The target is a NIPSNAP domain-containing protein from Pseudomonadota, and the binder is a minibinder of 65 residues.

Target sequence: MTLDHRWLHGAAFAALVLVTTLANATAATPAPEVAEHDDGTRSASIQQLRIYRVHPGNEQAFHDRFRDHALRIMARHGFDVLATWETESEGLTEFAYLLEWPDTETMQARWADFMADEEWAAIKRETGQRHGRFVDGIEDRTLRPTPYSPRSRFLPAD

Starting binder sequence: MSEEEEEEKFSEILTDRYVEKKKIIKEFEKKNPGNKEAQELAAKLKELIAKFFMESMYKHGLGYI

In silico complex, binder last:
Amino acid sequence: MTLDHRWLHGAAFAALVLVTTLANATAATPAPEVAEHDDGTRSASIQQLRIYRVHPGNEQAFHDRFRDHALRIMARHGFDVLATWETESEGLTEFAYLLEWPDTETMQARWADFMADEEWAAIKRETGQRHGRFVDGIEDRTLRPTPYSPRSRFLPAD
Amino acid sequence: MSEEEEEEKFSEILTDRYVEKKKIIKEFEKKNPGNKEAQELAAKLKELIAKFFMESMYKHGLGYI
Repeated sequence: MTLDHRWLHGAAFAALVLVTTLANATAATPAPEVAEHDDGTRSASIQQLRIYRVHPGNEQAFHDRFRDHALRIMARHGFDVLATWETESEGLTEFAYLLEWPDTETMQARWADFMADEEWAAIKRETGQRHGRFVDGIEDRTLRPTPYSPRSRFLPAD
Repeated sequence: MSEEEEEEKFSEILTDRYVEKKKIIKEFEKKNPGNKEAQELAAKLKELIAKFFMESMYKHGLGYI
């Protein structure tokens, strides 16, 4: 059963309340309608879509590095990679992957730790010296499910 | 030094600063076991330095893997 109703979509953005404030609200003060909202921590997740323009000529090297190294190092840092895709646009290879996060703060913290990972830094250096540039550009979008999305998260709550 | 080498060096500087700040915060946590206010401050500081590090990386075109 989905929690989302189309007609509540715009109001939900304006009325979000964090879980910690809900704990305070149990102190006998009825929560105002504006105070009830998606807190983003327990009832909803966010997704992150990244799309890379792969440098021409390095398609295989890019996939080898992502498959053999990036995925396991990301897992070590608590990344939840839901899916990866390849497509072609105007003769250029694009690589897309979808991540799921419990909230923006967790996303930023785990990305920071991944980008600071010493093994990953060494792999990027070695492969960059061998093959040159892997990526010519990136789109990075944080996604929030709409109220009518069939799913508001893909992975079970912990 | 090539543009690629300059980007790599700057990325290392940003990363080293992040790691050092995180180490300082962890040491503060260790010196204040059981202090709820200190632990909450440390958690917020960790969030802030991670945000700053990643925003700096993206601002300088270094957010690729």

Everything reported here, structures and effects alike, is a probable but untested prediction from a structural model.

The site on the target is mostly helical. Its middle is nonpolar, with A109, W111, A112, M115 and A116, and charged or polar residues surround it: E105, Q108, D113, K124 and R125. Loop residues R133 and V135 and strand residue I138 lie at the edge.

The starting binder meets this surface with two helices and a C-terminal loop. On helix 1, E8 and E12 form salt bridges with the target's R125, T15 packs on A116, Y18 packs on A112 and A116 and hydrogen-bonds to D113, and K22 pairs with D113. On helix 2, E47 lies against E105, A50 against A109 and K51 against Q108, while F53 and M54 cover A112 and M115, with M54 also reaching W111. Y58 hydrogen-bonds to R50 and D140. In the loop, Y64 packs on V135, G137 and I138, and I65 sits among Y52, F66, W111, F114 and W120. The backbones of G63 and I65 hydrogen-bond to the target's R50 and R65.

In each round, substitutions are made on the parent, the best design so far.

### Round 1: Y18→F + F53→L

Y18→F alters helix 1 and F53→L alters helix 2. The pair ranks far lower than the parent, which stays in place. In the parent, Y18 packs on the target's A112 and A116 and hydrogen-bonds to D113, while F53 packs on A112 and M115. The model finds no trustworthy placement for the variant, so its new contacts cannot be read. Phenylalanine lacks tyrosine's hydroxyl and leucine lacks an aromatic ring, so either loss may contribute.

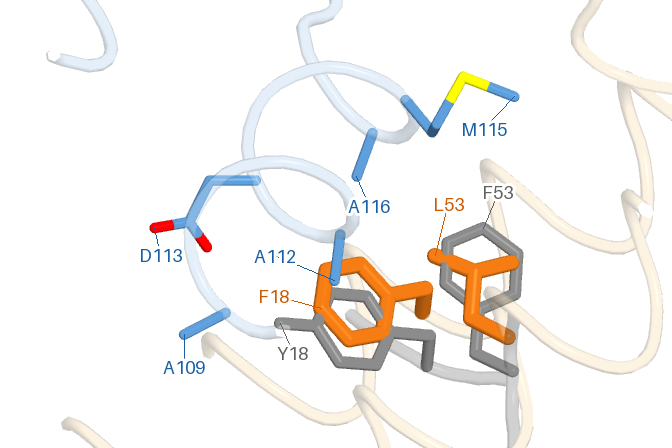
Close-up of Y18→F and F53→L with the target's A109, A112, D113, M115 and A116; the old side chains are gray, the new ones orange and the target's residues blue. These views use one predicted model apiece and draw its polar contacts as dashes; the discussion ignores those that don't recur across predictions.

### Round 2: T15→L + A50→L

This round puts leucine at T15 on helix 1 and at A50 on helix 2. The variant is a far poorer predicted binder, and the parent is kept. T15 packs on the target's A116 and A50 on A109, both contacts between small side chains. No reliable pose emerges for the variant. Leucine is bulkier than either residue it replaces, so crowding is a plausible cause, though the two positions are not separated.

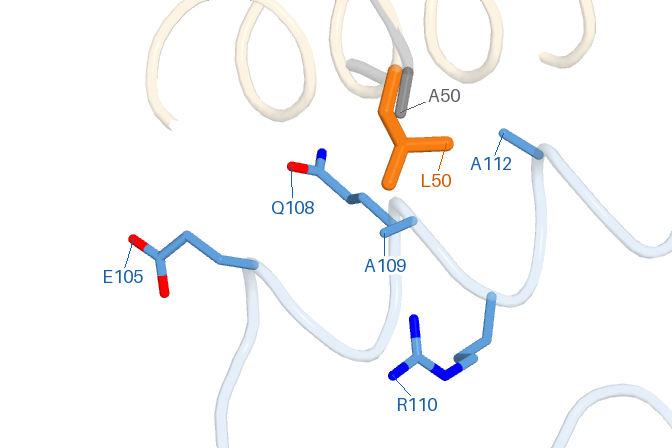
Close-up of A50→L, with the variant laid onto the earlier design's pose, and the target's E105, Q108, A109, R110 and A112.

### Round 3: E7→D + Y64→Q

E7→D shortens an acid on helix 1, and Y64→Q replaces an aromatic residue in the loop. Together they rank lower, so the parent is unchanged. E7 only grazes the target's R133, and D7 has no lasting contact. Y64 packs on V135, G137 and I138, whereas Q64 keeps only I138. The pose shifts, and I65 gains packing on Y97. A polar glutamine probably suits this nonpolar patch less well, but E7→D was changed alongside it.

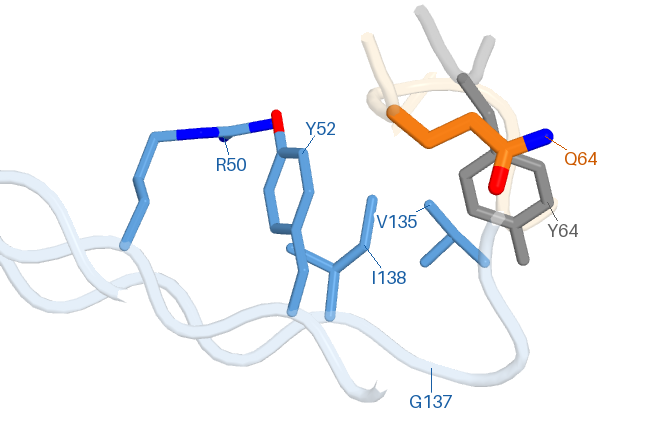
Close-up of Y64→Q with the target's R50, Y52, V135, G137 and I138.

### Round 4: M54→Q + M57→I

Both substitutions fall on helix 2, and the result ranks far lower than the parent, which remains. M54 packs on the target's W111, A112 and M115; Q54 holds only W111. M57 lightly touches M115, and I57 does not. The binder also shifts, and A50 loses its packing on A109. Glutamine's polarity is likely a poor match for M115 and A112, although M57→I may share the blame.

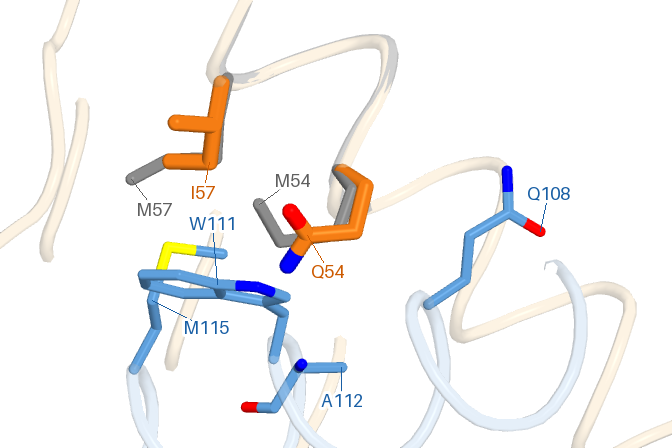
Close-up of M54→Q and M57→I, with the old binder laid onto the new pose, and the target's Q108, W111, A112 and M115.

### Round 5: E12→Y + F53→Q + L62→F

These substitutions touch helix 1, helix 2 and the loop. The variant is a far poorer predicted binder, and the parent carries on. Before the change, E12 pairs with the target's R125, F53 packs on A112 and M115, and L62 makes slight contact with M115. The model offers no dependable pose afterward. Polar glutamine in place of F53's ring is one likely weakness, but nothing here isolates it.

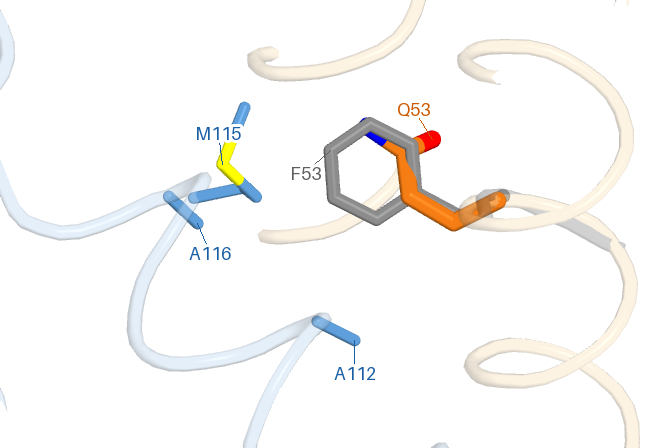
Close-up of F53→Q, with the variant laid onto the earlier design's pose, and the target's A112, M115 and A116.

### Round 6: E12→D + Y18→F

Here both substitutions are on helix 1. The variant ranks lower, and the parent stays. D12, one carbon shorter than E12, merely grazes the target's R125 where E12 forms a salt bridge. F18 still packs on A112 and A116 but loses the hydrogen bond to D113. The missing hydroxyl probably matters, though the weakened charge pair could matter too.

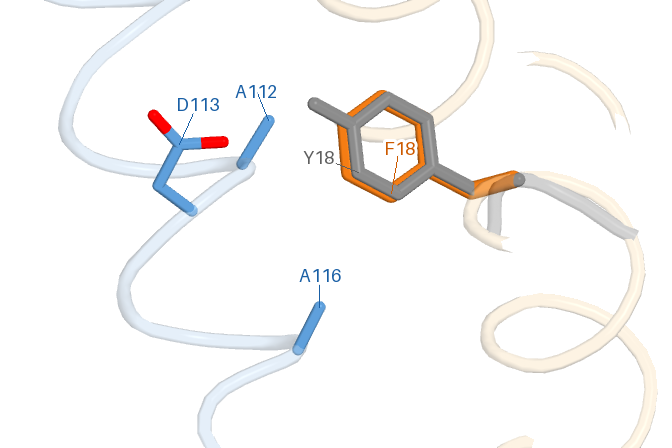
Close-up of Y18→F, with the old binder laid onto the new pose, and the target's A112, D113 and A116.

### Round 7: E4→Q + F53→N

E4→Q lies near the start of helix 1, and F53→N lies on helix 2. This pair ranks lower than the parent, which is retained. Q4 improves on E4's light touch: it packs on the target's R133 and hydrogen-bonds to that residue's backbone. N53, however, only skims A112 and no longer reaches M115, and the pose shifts. Asparagine is small and polar, so it probably cannot replace the phenylalanine's nonpolar cover.

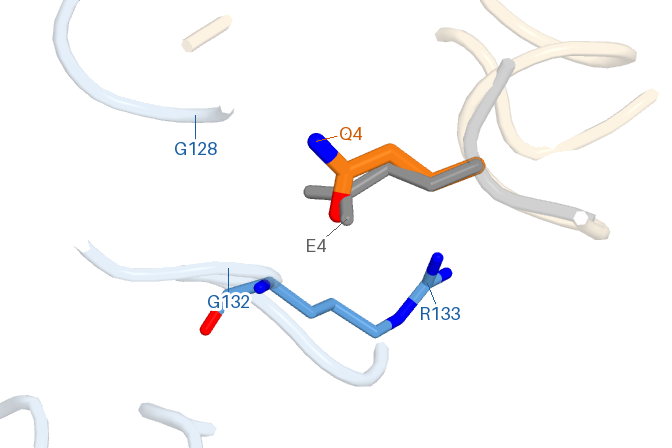
Close-up of E4→Q, with the old binder laid onto the new pose, and the target's G128, G132 and R133.

### Round 8: E7→L + E8→Y + Y58→F

Two acids on helix 1 and a tyrosine on helix 2 are replaced. The result is a poorer predicted binder, and the parent does not change. L7 and Y8 have no lasting contact with the target, so E8's salt bridge with R125 is gone. F58 packs on R50 but gives up Y58's hydrogen bonds to R50 and D140. The pose shifts, and A50 loses A109. The contacts do not show which of these losses matters most.

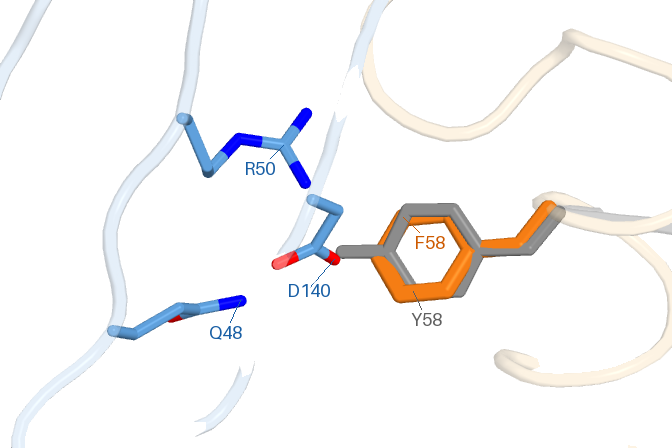
Close-up of Y58→F, with the old binder laid onto the new pose, and the target's Q48, R50 and D140.

### Round 9: E7→L + Y18→N

Both substitutions are on helix 1. They rank far lower together, leaving the parent as it was. E7 has only a faint contact with the target's R133, while Y18 packs on A112 and A116 and hydrogen-bonds to D113. The variant has no pose worth trusting. Asparagine has no aromatic ring to cover the alanines, which probably hurts, although E7→L is not ruled out.

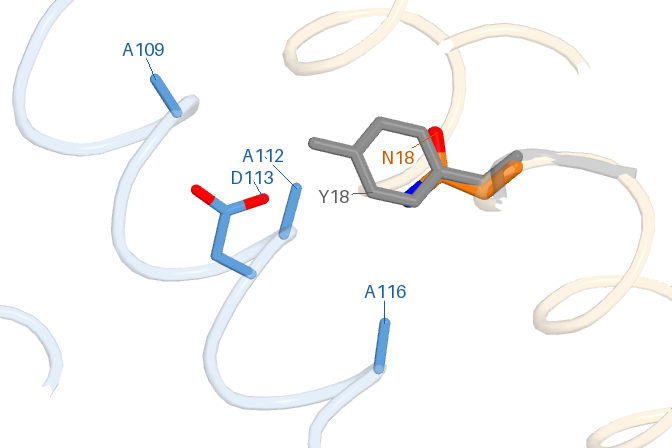
Close-up of Y18→N, with the variant laid onto the earlier design's pose, and the target's A109, A112, D113 and A116.

### Round 10: E7→K + E8→G

Neighboring acids on helix 1 become a lysine and a glycine. The variant ranks level with the parent and is not carried forward. Neither K7 nor G8 keeps a lasting contact with the target, so E8's salt bridge with R125 disappears. E12 also pairs with R125 in the parent, and that second negative charge may cushion the loss.

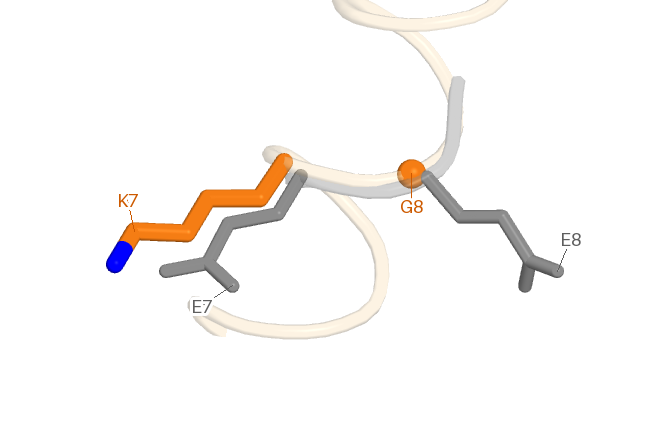
Close-up of E7→K and E8→G, with the old binder laid onto the new pose and no target residue close enough to be drawn.

### Round 11: E8→D + Y18→L + E47→G

Two substitutions on helix 1 join one on helix 2. The variant ranks far lower, and the parent is kept. E8 pairs with the target's R125, Y18 contacts A112, A116 and D113, and E47 packs on E105. What replaces these contacts is unknown, since the predicted pose is unreliable. Leucine has neither the ring nor the hydroxyl of Y18, a likely handicap, but three changes are mixed here.

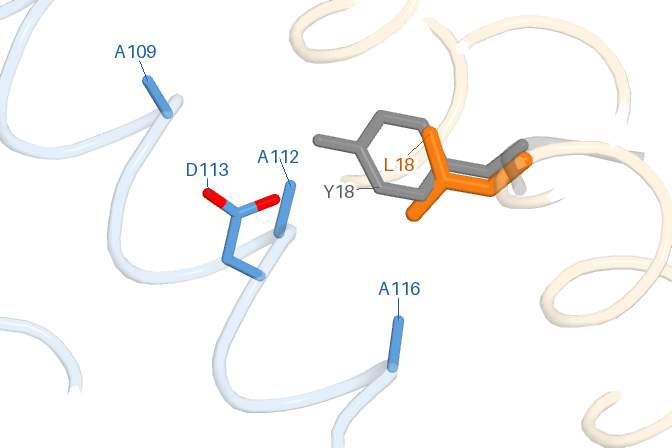
Close-up of Y18→L, with the variant laid onto the earlier design's pose, and the target's A109, A112, D113 and A116.

### Round 12: E12→R + A50→W

E12→R reverses a charge on helix 1, and A50→W places a large ring on helix 2. Together they make a far poorer predicted binder, so the parent stands. R12 loses the salt bridge with the target's R125 and only brushes E118. W50 packs on Q108 and W111 instead of A109, and the binder adopts a different pose. Tryptophan's bulk probably does not fit where alanine did, though the charge reversal may also contribute.

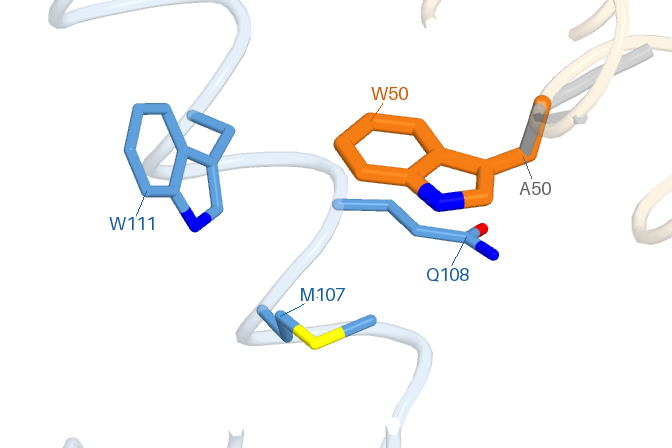
Close-up of A50→W, with the old binder laid onto the new pose, and the target's M107, Q108 and W111.

### Round 13: Y18→F + A50→I + E55→N

One substitution on helix 1 is combined with two on helix 2. The variant ranks lower, and the parent remains. F18 keeps the target's A112 and A116 but not the hydrogen bond to D113. I50 packs on Q108, A109 and A112, more than A50 did, and N55 touches Q108 as lightly as E55. The pose shifts: F52 gains T21 and A25, and M57 gains M115, while E47 loses E105, K51 loses Q108 and Y58 loses R50. Isoleucine's extra bulk may cause some of this rearrangement.

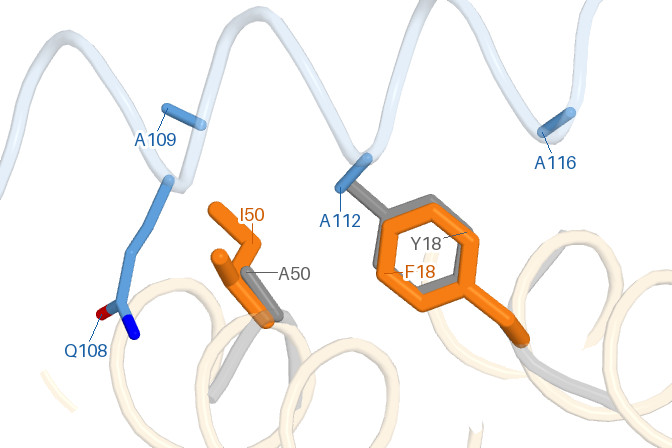
Close-up of Y18→F and A50→I, with the old binder laid onto the new pose, and the target's Q108, A109, A112 and A116.

### Round 14: F10→L + T15→A + Y64→L

Two substitutions on helix 1 are joined by one in the loop. The variant ranks higher and becomes the parent, carrying L10, A15 and L64 forward. Position 10 has no lasting contact with the target before or after. A15 packs on A116 as T15 did. L64 gives up Y64's packing on V135, G137 and I138 for light touches on M115, K124 and I138. The contacts do not explain the gain, and no single substitution can claim it.

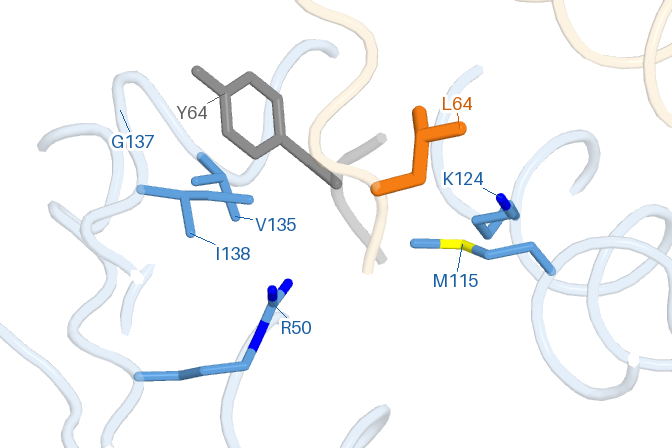
Close-up of Y64→L with the target's R50, M115, K124, V135, G137 and I138.

### Round 15: A15→Y + F53→V

A15→Y enlarges a helix 1 residue, and F53→V trims one on helix 2. The variant is a far poorer predicted binder than the new parent, which stays. Y15 packs on the target's M115 as well as A116. V53 barely reaches A112, where F53 packs on A112, M115 and A116, and the pose shifts. Valine is smaller and has no ring, so it probably leaves this surface poorly covered; the bulk of Y15 may also do harm.

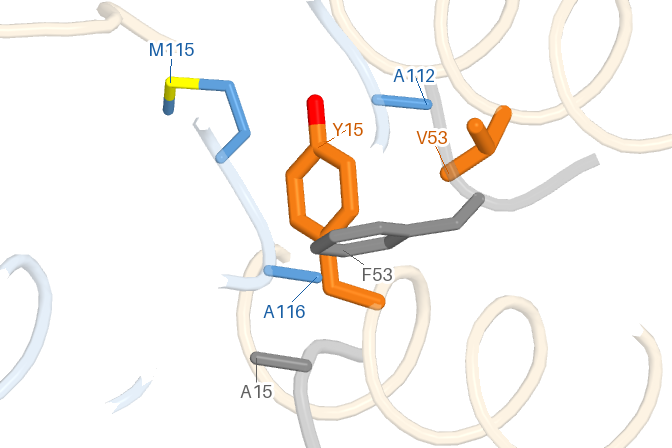
Close-up of A15→Y and F53→V with the target's A112, M115 and A116.

### Round 16: E37→R + E40→I

Both substitutions are early in helix 2, where neither acid has a lasting contact with the target. The variant ranks about even with the parent and is not adopted. R37 lightly touches P30, A31 and P32, and I40 touches nothing steadily. The pose shifts, and L45 gains packing on the target's L18. These positions probably lie too far from the main contacts to matter much.

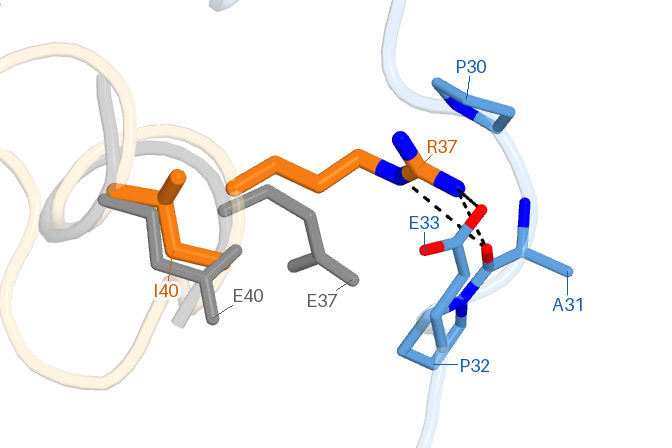
Close-up of E37→R and E40→I, with the old binder laid onto the new pose, and the target's P30, A31, P32 and E33.

### Round 17: E12→N + E47→T

E12→N removes a charge from helix 1, and E47→T removes one from helix 2. The predicted rank is essentially unchanged, and the parent is kept. N12 has no lasting contact, so its salt bridge with the target's R125 is lost, but E8 gains one with the same residue as the pose shifts. T47 still packs on E105. E8's negative charge probably makes up for the one removed at position 12.

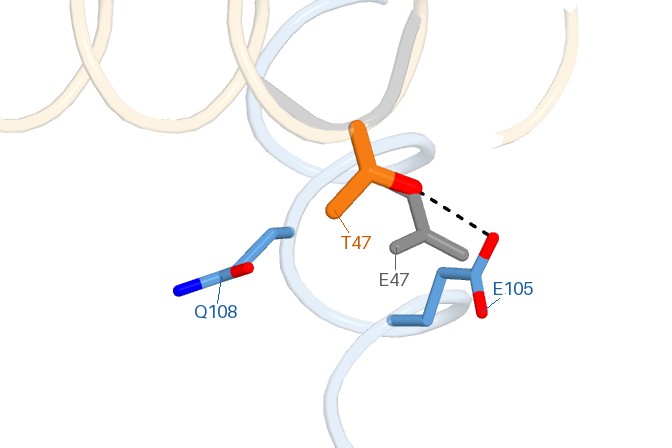
Close-up of E47→T, with the old binder laid onto the new pose, and the target's E105 and Q108.

### Round 18: E47→N + Y58→K

Both substitutions are on helix 2. The variant ranks higher and becomes the parent, so N47 and K58 are carried forward. N47 packs on the target's E105, as E47 did. K58 has no lasting contact, and Y58's hydrogen bonds to R50 and D140 are gone. The pose shifts, and L45 gains packing on A14. These contacts do not account for the improvement, and the two substitutions cannot be told apart.

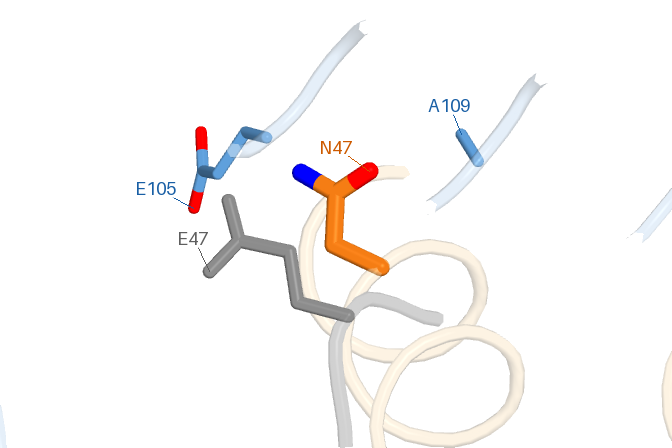
Close-up of E47→N with the target's E105 and A109.

### Round 19: S11→E + I65→R

S11→E adds an acid to helix 1, and I65→R puts a basic residue at the end of the loop. The variant is a better predicted binder and becomes the parent, with E11 and R65 kept. S11 had no lasting contact, whereas E11 forms a salt bridge with the target's K124. The binder's R65 loses I65's packing on Y52, W111, F114 and W120. It packs on K124 instead, despite the like charge, and its backbone still hydrogen-bonds to the target's own R65. As the pose shifts, E4 loses its packing and salt bridge with R133, and L45 loses A14. The new opposite-charge pair at E11 probably helps, but the effect of I65→R is not isolated.

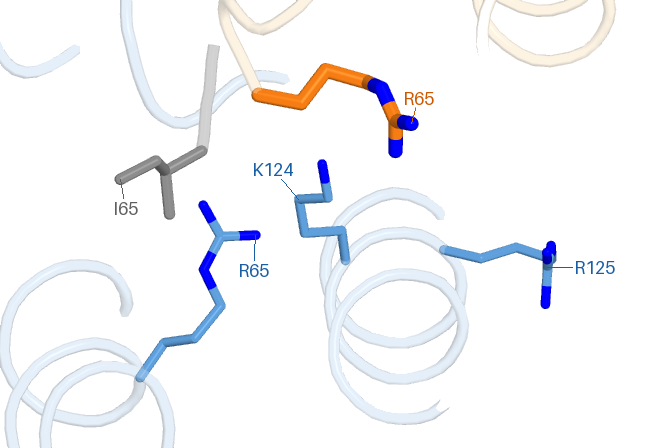
Close-up of I65→R, with the old binder laid onto the new pose, and the target's R65, K124 and R125.

### The final design

The design from round 19 is the best overall and ranks far higher than the starting binder. It carries F10→L + S11→E + T15→A + E47→N + Y58→K + Y64→L + I65→R, and its predicted interface is confident.

Final binder sequence: MSEEEEEEKLEEILADRYVEKKKIIKEFEKKNPGNKEAQELAAKLKNLIAKFFMESMKKHGLGLR

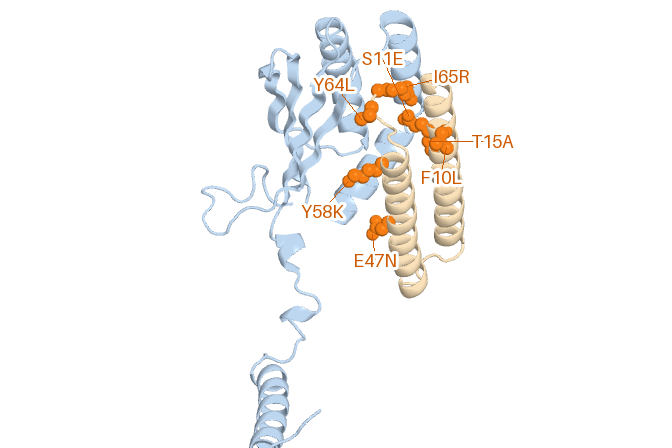
The whole final complex, with the target pale blue, the binder pale orange and the side chains that differ from the start shown as orange spheres.

### What this target wants from a binder

The predictions favor two helices laid over the nonpolar helical surface, with matched charges around it. Position 18 is the clearest case on helix 1. Tyrosine covers the target's A112 and A116 and hydrogen-bonds to D113, and every variant with phenylalanine, asparagine or leucine there ranks lower. None of these was tested alone, so the size of the effect is uncertain.

On helix 2, position 53 favors phenylalanine against A112, M115 and A116. Leucine, glutamine, asparagine and valine all appear in lower-ranked variants, again always with other changes. M54 packs nearby on W111, A112 and M115, and its one replacement, by glutamine, came with a much lower rank.

Small residues are favored where the helices pass close to the target's alanines. At position 50, leucine, tryptophan and isoleucine each accompany a lower rank, so alanine is the safer choice against A109. At position 15, alanine belongs to a higher-ranked variant, while leucine and tyrosine belong to far lower-ranked ones.

Acids on helix 1 suit the target's basic R125 and K124. One acid at position 8 or 12 may be enough for R125, since losing either one can leave the rank unchanged, and E11 adds a partner for K124. K22 pairs with D113 and K51 packs on Q108 in both the starting and final designs, but neither was ever substituted.

Other positions allow more freedom. Asparagine at 47 hydrogen-bonds to E105 in the final design, and threonine there is tolerated. At 58, the starting tyrosine's hydrogen bonds are not essential, since lysine does without them in a better-ranked design. In the loop, leucine at 64 and arginine at 65 occur in improved designs, while glutamine at 64 occurs in a poorer one; their separate contributions remain unknown.

What the predictions advise against is bulk at positions 15 and 50, polar replacements at 53 and 54, and the loss of tyrosine at 18. They also caution against counting contacts: several higher-ranked variants give some up, and several lower-ranked ones gain new ones.